Picture a protein surface crowded with lysines and arginines. Aromatic side chains form a greasy patch among them, and a few acids sit nearby. A binder has to answer the positive charge, cover the grease and avoid setting like charges against each other. The target is enoyl-CoA hydratase from the Fusarium solani species complex, possibly a single domain of it. The binder is a nanobody, which reaches the target mainly through its three variable loops, CDR1 to CDR3.

Every structure and every outcome here is computed; nothing has been measured, so whether any design really binds is unknown.

Target sequence: MDPPKFKNLTLEVVDGAIAIVTLRREFSANSLHPDLLIEWIAAMRWVIAVPEISVVVQTSAGKFFCTGMDFDNWPPPKDELAENMDSFIANFKVLNELLITCDKVLIAAVNGPCAGYGVTCLALYDLVYAVPSSYYFCPFLKWGFSAEGCSTLTFPQIMGHQKASALLLAGERMSAEELSAAGLITKVVGENSLMKDVMEVATRISRCPPGAPAATKNLMLTNNRERLLSINALECVVLRTRLHDPACQAAAAAFTERKKKRASNASRL

Starting binder sequence: QVQLVESGGGLVQPGRSLRLSCAASGYNIMGDVAAWYRQAPGKQRELVASIEEFDELIYADSVKGRFTISRDNGKNTVYLQMNSLKPEDTAVYYCNVDDDNYWGQGTQVTVSS

Residues are numbered sequentially along each chain, so binder numbers may differ from standard antibody schemes. Each trial applies its swaps to the template, the best design so far. Swaps predicted to improve binding are kept and make a new template; all others are dropped.

## Trial 1: two acids in CDR3

Suppose Asp98→Glu / Asp100→Glu were introduced into the binder. What would happen to its binding?

Prediction: probably little change at all. The template stays as it is. In it, Asp98 forms a salt bridge with target Lys142, and Asp100 lightly touches target Arg258. Neither glutamate keeps a steady contact. Both swaps preserve the negative charge, which may be why the modelled cost is so small.

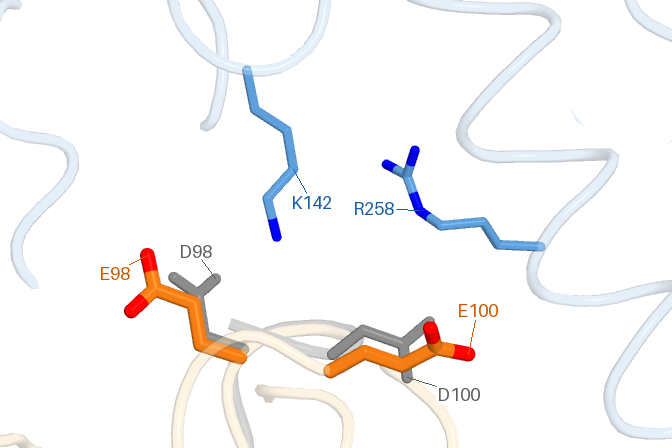
Asp98→Glu / Asp100→Glu, shown with target Lys142 and Arg258. The close-ups each come from a single predicted structure, whose polar contacts are dashed; the text follows the consensus of the predictions, so the two can differ.

## Trial 2: CDR1 and CDR2 together

Does Asn28→Trp / Glu52→Gln / Phe54→Leu give this binder better affinity for the target than the template has?

Prediction: no, far poorer affinity. The swaps are dropped. In the template, Glu52 lies against target Lys259 and forms a salt bridge with Arg262, while Phe54 fills a patch made by Ala29, Phe64, Thr67, Ala115 and Phe137. Asn28 only grazes Arg173. The variant has no reliable modelled placement, so its new contacts can't be read. One plausible factor is that Gln52 has no charge to offer Arg262, but the three swaps can't be separated.

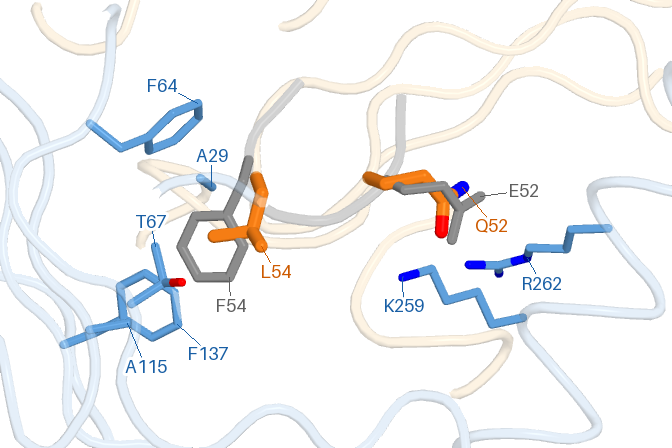
Phe54→Leu and Glu52→Gln, with target residues including Phe64, Phe137, Lys259 and Arg262.

## Trial 3: charges rearranged

What happens to binding if we go with Val33→Glu / Glu52→Gln / Asp100→Lys?

Prediction: binding gets weaker, and the template is kept. Val33 lightly touches target Arg262, Glu52 pairs with that same arginine, and Asp100 brushes Arg258. The model is unsure how the variant would sit. Lys100 would bring positive charge towards an already positive surface, a likely handicap, though the blame can't be assigned to one swap.

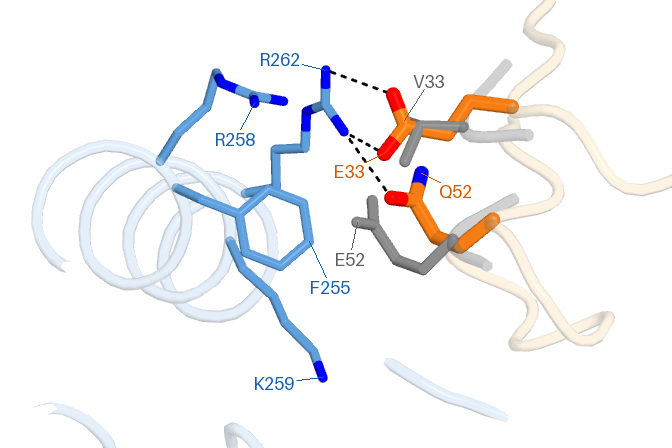
Glu52→Gln and Val33→Glu, with target Phe255, Arg258, Lys259 and Arg262.

## Trial 4: two CDR2 positions

Is complex formation with the target favoured or disfavoured by Glu52→Ser / Ile58→Phe?

Prediction: strongly disfavoured. Neither swap is carried forward. Glu52 holds Arg262 by charge and rests against Lys259; Ile58 lies against Arg262 and Ala263. No trustworthy pose emerges for the variant. Serine is short and uncharged, so losing the pairing with Arg262 is a reasonable suspect, but the bulkier Phe58 may matter as well.

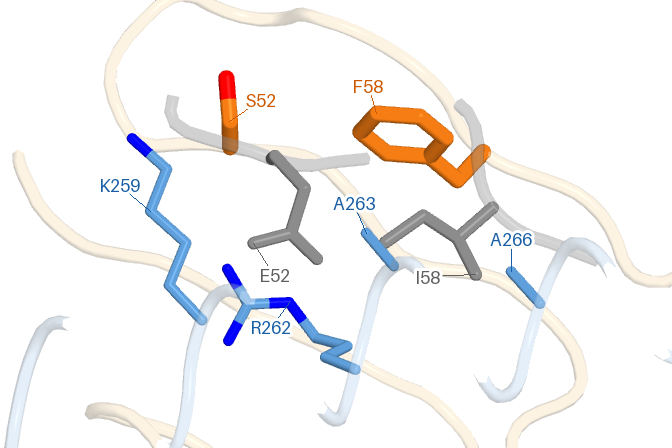
Ile58→Phe and Glu52→Ser, with target Lys259, Arg262, Ala263 and Ala266.

## Trial 5: two conservative swaps

Would Asn28→Gln / Asp98→Glu hurt how this binder sticks to the target?

Prediction: no, likely no real effect. The template is unchanged. Gln28 grazes target Arg173 just as Asn28 does. Glu98 loses the steady salt bridge that Asp98 makes with Lys142. Both swaps keep the chemical character of the original side chain, which probably explains the modest consequences.

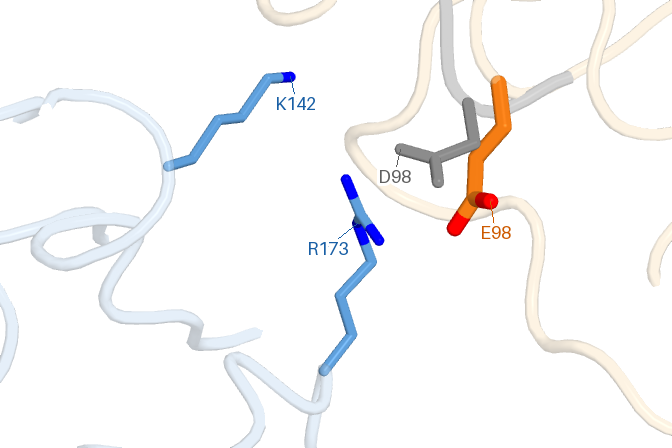
Asp98→Glu, with target Lys142 and Arg173.

## Trial 6: the tip of CDR1

Suppose Ile29→Phe / Met30→Gln / Ser50→Gly were introduced into the binder. What would happen to its binding?

Prediction: it would probably weaken a great deal. The swaps are discarded. Met30 lies against target Tyr135 and Arg173, and its backbone hydrogen-bonds to Arg173. Ser50 just touches Arg262, and Ile29 has no steady target contact. The variant can't be placed with confidence. Gln30 is more polar than methionine and may suit the face of Tyr135 less well, though its two partners could contribute.

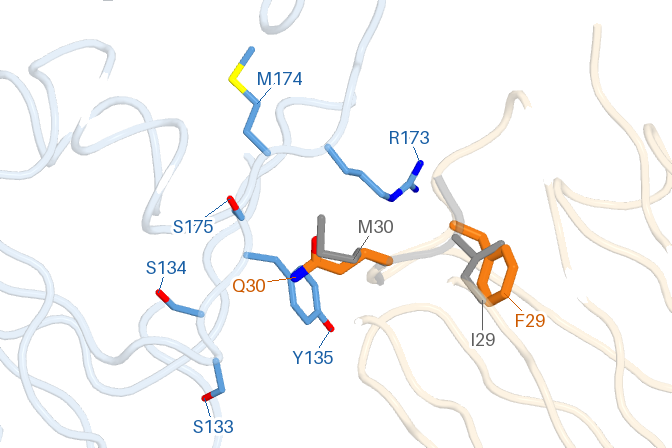
Met30→Gln and Ile29→Phe laid onto the earlier design's pose, with target residues including Tyr135 and Arg173.

## Trial 7: trimming three acids

Does Asp55→Gly / Glu56→Asp / Asp98→Gly give this binder better affinity for the target than the template has?

Prediction: no, about equal affinity. The template stands. Gly55 gives up a salt bridge with target Lys63 and barely meets Phe64. Gly98 gives up the one with Lys142. Asp56 still pairs with Lys259. Elsewhere, Met30 gains contact with Ser175, Leu47 with Asn265 and Glu53 with Phe255, while Phe54 loses Phe64. The small gains may offset the lost charge pairs.

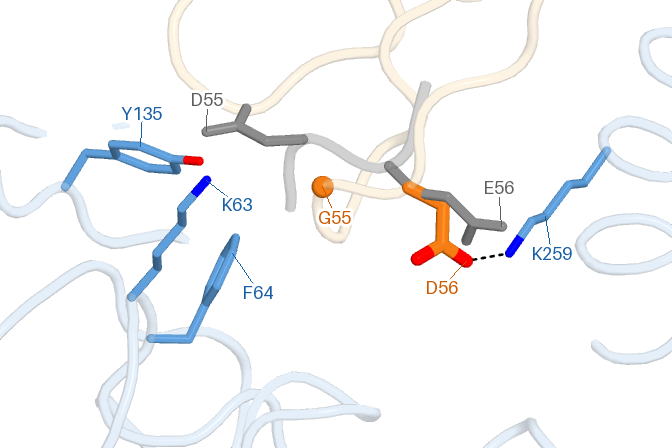
Glu56→Asp and Asp55→Gly, with target Lys63, Phe64, Tyr135 and Lys259.

## Trial 8: new positive charge in CDR1

What happens to binding if we go with Met30→Lys / Val33→Arg / Asp55→Gly?

Prediction: binding gets much weaker. None of the three is kept. Met30 sits against target Tyr135 and Arg173, Val33 touches Arg262, and Asp55 pairs with Lys63. The variant's pose is too uncertain to interpret. Lys30 and Arg33 would both place positive charge close to target arginines, so repulsion is a likely contributor.

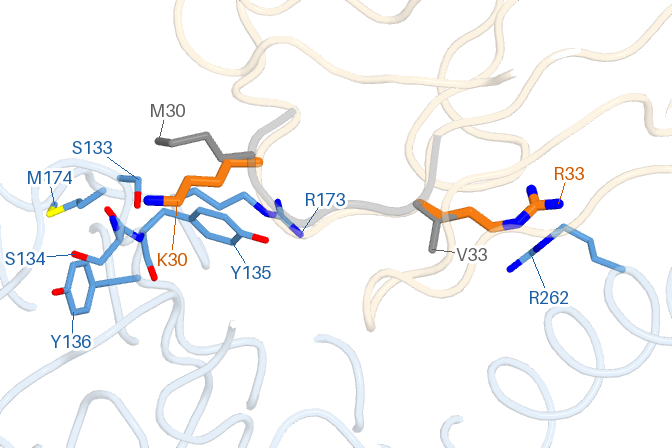
Met30→Lys and Val33→Arg laid onto the earlier design's pose, with target residues including Tyr135, Arg173 and Arg262.

## Trial 9: greasy side chains in all three loops

Is complex formation with the target favoured or disfavoured by Asp32→Ile / Phe54→Ile / Asp100→Phe?

Prediction: strongly disfavoured, so the template remains. Asp32 forms a salt bridge with target Arg173, Phe54 covers the greasy patch around Phe64 and Phe137, and Asp100 touches Arg258. The model offers no dependable arrangement for the variant. Ile32 can't answer the charge of Arg173, a probable weakness, but the trial doesn't isolate it.

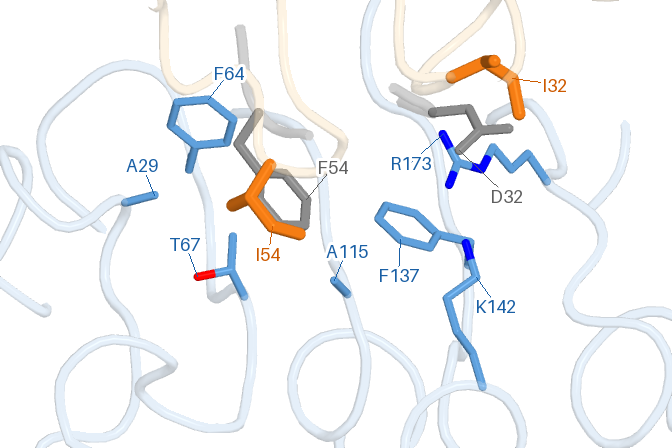
Phe54→Ile and Asp32→Ile, with target residues including Phe64, Phe137, Lys142 and Arg173.

## Trial 10: larger groups, fewer acids

Would Gly31→Met / Asp32→Ser / Asp55→Tyr hurt how this binder sticks to the target?

Prediction: yes, it's predicted to hurt badly. The swaps go no further. Gly31 skims target Tyr135, Phe137 and Arg173; Asp32 pairs with Arg173, and Asp55 with Lys63. How the variant would dock is unclear. Ser32, like Ile32 before it, lacks the charge to pair with Arg173, which may be part of the problem.

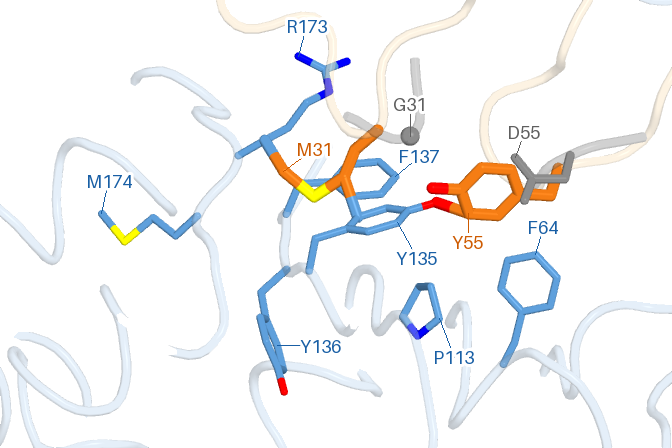
Gly31→Met and Asp55→Tyr, with target residues including Phe64, Tyr135, Phe137 and Arg173.

## Trial 11: a ring in place of glycine

Suppose Gly31→Phe / Ser50→Gly / Tyr59→Gln were introduced into the binder. What would happen to its binding?

Prediction: it would probably weaken severely. The template is retained. All three original residues make only light contact: Gly31 with target Tyr135, Phe137 and Arg173, Ser50 with Arg262, and Tyr59 with Ala266. No firm pose is available for the variant. Phe31 is far larger than glycine and may crowd a close-fitting spot, but the contacts can't confirm this.

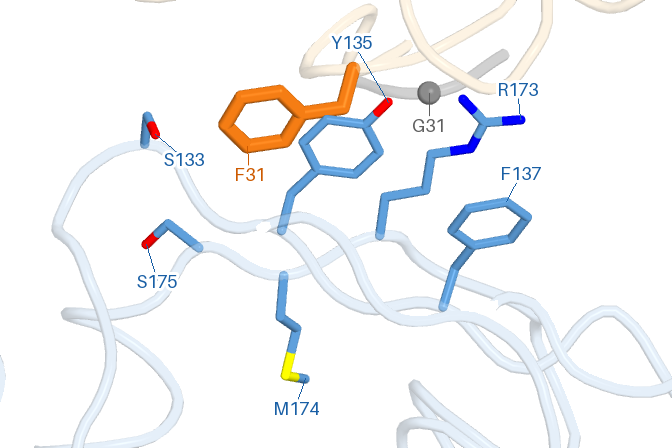
Gly31→Phe, with target residues including Tyr135, Phe137 and Arg173.

## Trial 12: the greasy patch and CDR3

Does Phe54→Val / Asp99→Glu / Asp100→Ser give this binder better affinity for the target than the template has?

Prediction: no, poorer affinity. The template is kept. This time the pose is readable. Val54 still meets target Ala29, Phe64 and Thr67 but loses Ala115 and Phe137. Glu99 keeps its salt bridge with Arg258 but not the one with Arg262, and Ser100 has no steady contact. Asp61 gains contact with Ser267, while Asp32 no longer rests against Arg173. Valine's smaller size probably explains the thinner cover at position 54; the overall loss can't be pinned on it alone.

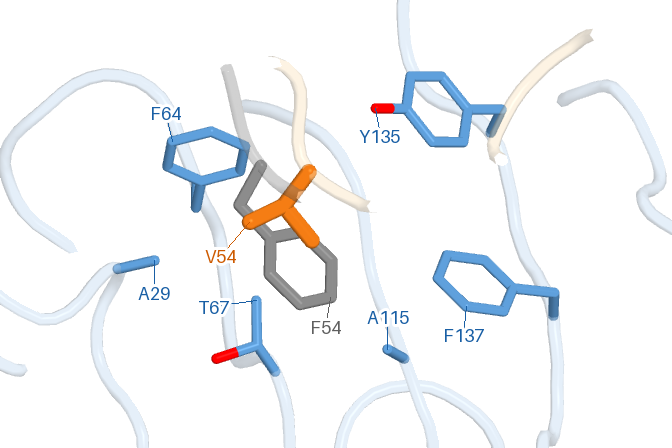
Phe54→Val, with target residues including Ala29, Phe64, Thr67, Ala115 and Phe137.

## Trial 13: acid in, acids out

What happens to binding if we go with Met30→Asp / Asp32→Trp / Glu52→Ser?

Prediction: binding gets much weaker, and the swaps are dropped. Met30 covers target Tyr135 and Arg173, Asp32 pairs with Arg173, and Glu52 with Arg262. The variant has no settled pose. Removing the charges at 32 and 52 plausibly costs more than Asp30 returns, though that is only an inference from the old contacts.

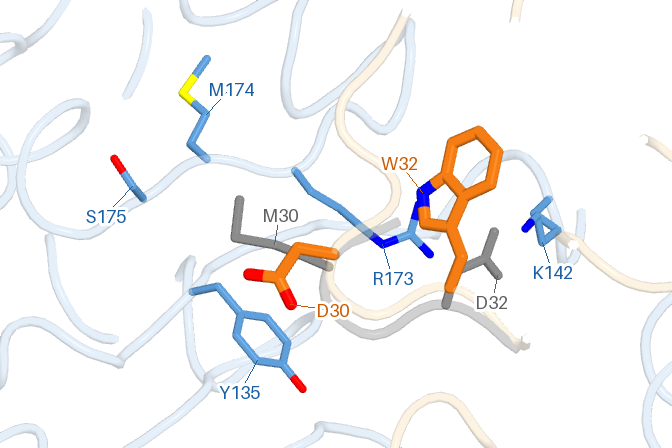
Met30→Asp and Asp32→Trp laid onto the earlier design's pose, with target residues including Tyr135, Lys142 and Arg173.

## Trial 14: grease and charge trade places

Is complex formation with the target favoured or disfavoured by Glu53→Ile / Phe54→Arg / Asp100→Glu?

Prediction: favoured. All three swaps are carried forward into a new template. Ile53 rests against target Phe255. Arg54 gives up Phe64, Ala115 and Phe137, keeps Ala29 and Thr67, and forms salt bridges with Asp70 and Asp72. Glu100 now pairs with Arg262 and lies against Arg258. Better-matched charges are a likely reason for the gain, but the share of each swap is unknown.

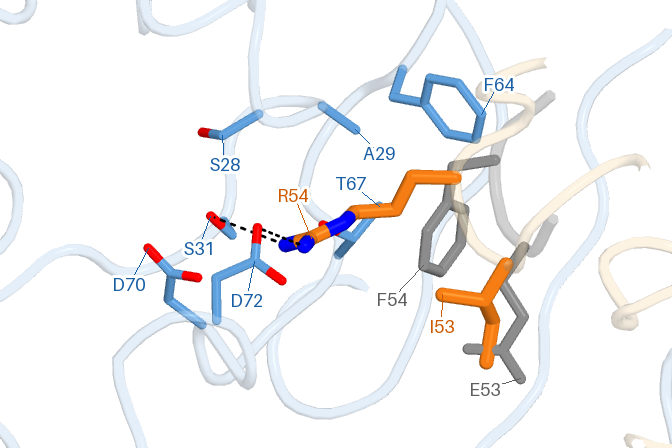
Phe54→Arg and Glu53→Ile, with target residues including Ala29, Phe64, Thr67, Asp70 and Asp72.

## Trial 15: the far edge of CDR2

Would Asn28→Gln / Ala34→Ser / Tyr59→Val hurt how this binder sticks to the target?

Prediction: no, it should help, actually. The three swaps join the template. Gln28 rests against target Arg173 as Asn28 did, and position 34 has no steady target contact either way. Tyr59 only brushed Ala266, whereas Val59 lies against Leu269 and shares a backbone-to-backbone hydrogen bond with Ser267. Nearby, Leu57 gains a similar bond with Leu269, and Glu56 a salt bridge with Arg268. Tyr27 loses a hydrogen bond to Arg173, and Asp32 its packing there. The contacts suggest that greasy Val59 suits Leu269, without proving that it drives the gain.

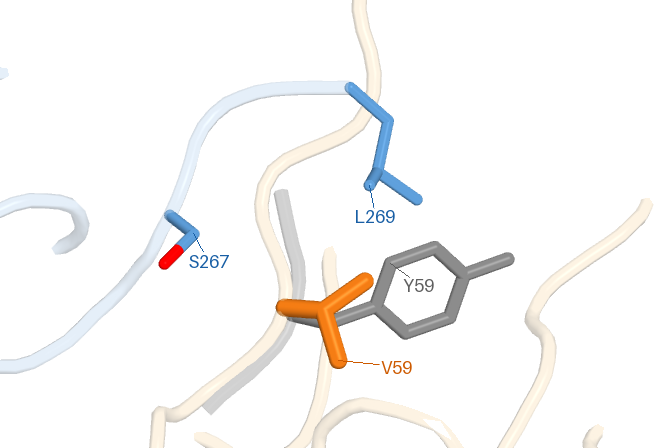
Tyr59→Val, with target Ser267 and Leu269.

## Trial 16: CDR1 and CDR3 near one arginine

Suppose Tyr27→Ile / Asp98→Glu were introduced into the binder. What would happen to its binding?

Prediction: it would likely improve. Both swaps are kept, giving another new template. Ile27 loses a light touch on target Arg173, but the backbone of Gln28 now hydrogen-bonds to that arginine. Glu98 pairs with Arg173 instead of Lys142, and Val33 gains contact with Arg262. Glu56 loses contact with Arg268, and Asp99 with Phe255. Glutamate's extra length may help it pair with Arg173, yet the same swap made no difference on the starting design, so the surroundings seem to matter.

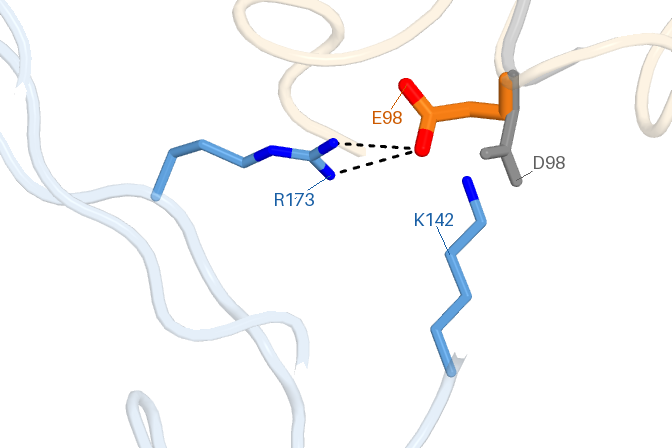
Asp98→Glu, with target Lys142 and Arg173.

## Trial 17: two CDR2 residues revisited

Does Arg54→Phe / Val59→Tyr give this binder better affinity for the target than the template has?

Prediction: no, poorer affinity. The template keeps Arg54 and Val59. Arg54 hydrogen-bonds to target Thr67 and to the backbone of Met69. Phe54 loses those bonds but regains Phe64, Ala115 and Phe137. Tyr59 gives up Leu269 for a light touch on Ala266. The recovered greasy contact apparently doesn't repay the losses, though the two swaps were made together.

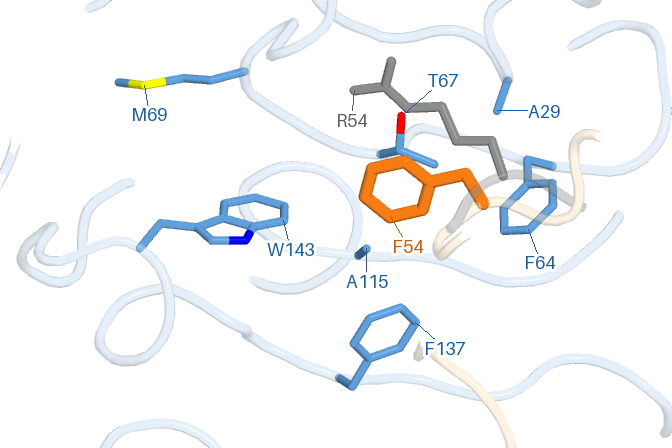
Arg54→Phe, with target residues including Phe64, Thr67, Met69 and Phe137.

## What this target wants

The best design overall is the template from trial 16, predicted to bind far better than the starting binder.

Final binder sequence: QVQLVESGGGLVQPGRSLRLSCAASGIQIMGDVSAWYRQAPGKQRELVASIEIRDELIVADSVKGRFTISRDNGKNTVYLQMNSLKPEDTAVYYCNVEDENYWGQGTQVTVSS

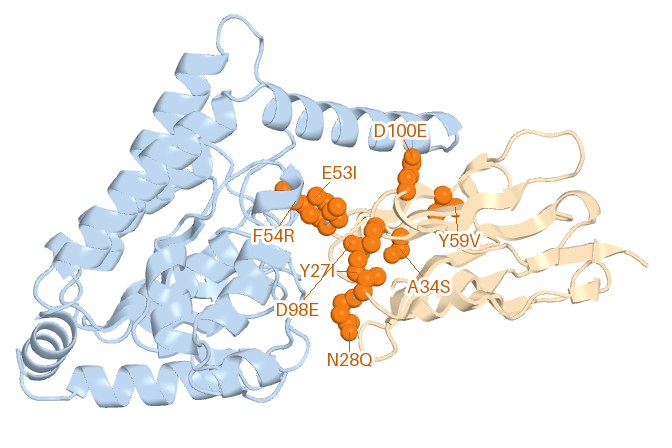
The whole final complex, with the target in pale blue, the binder in pale orange and the side chains that differ from the start as orange spheres.

The predictions favor a binder that meets this basic surface with acids. In the final model, Asp32 pairs with target Lys142 and Arg173, Glu52 with Arg262, Asp55 with Lys63, Glu56 with Lys259, Glu98 with Arg173, Asp99 with Arg258 and Arg262, and Glu100 with Arg262. Positions 32 and 52 look least forgiving: every set that removed either acid is predicted to do worse, though always alongside other swaps. Positions 55 and 98 look more tolerant, since glycine at both left predicted binding about level in trial 7.

Greasy contacts complete the interface: Met30 on Tyr135, Ile53 on Phe255, Ile58 on Ala263 and Val59 on Leu269. Position 54 accepts two solutions, an aromatic ring over the greasy patch or an arginine reaching polar partners; in the improved designs, the evidence leans towards arginine. Smaller greasy residues there appeared only in weaker sets.

The predictions advise against adding positive charge at 30, 33 or 100, putting bulk at Gly31, or replacing Met30 with a polar or charged residue. Each of these warnings comes from combined swaps, so each is a lead to test singly, not a settled rule.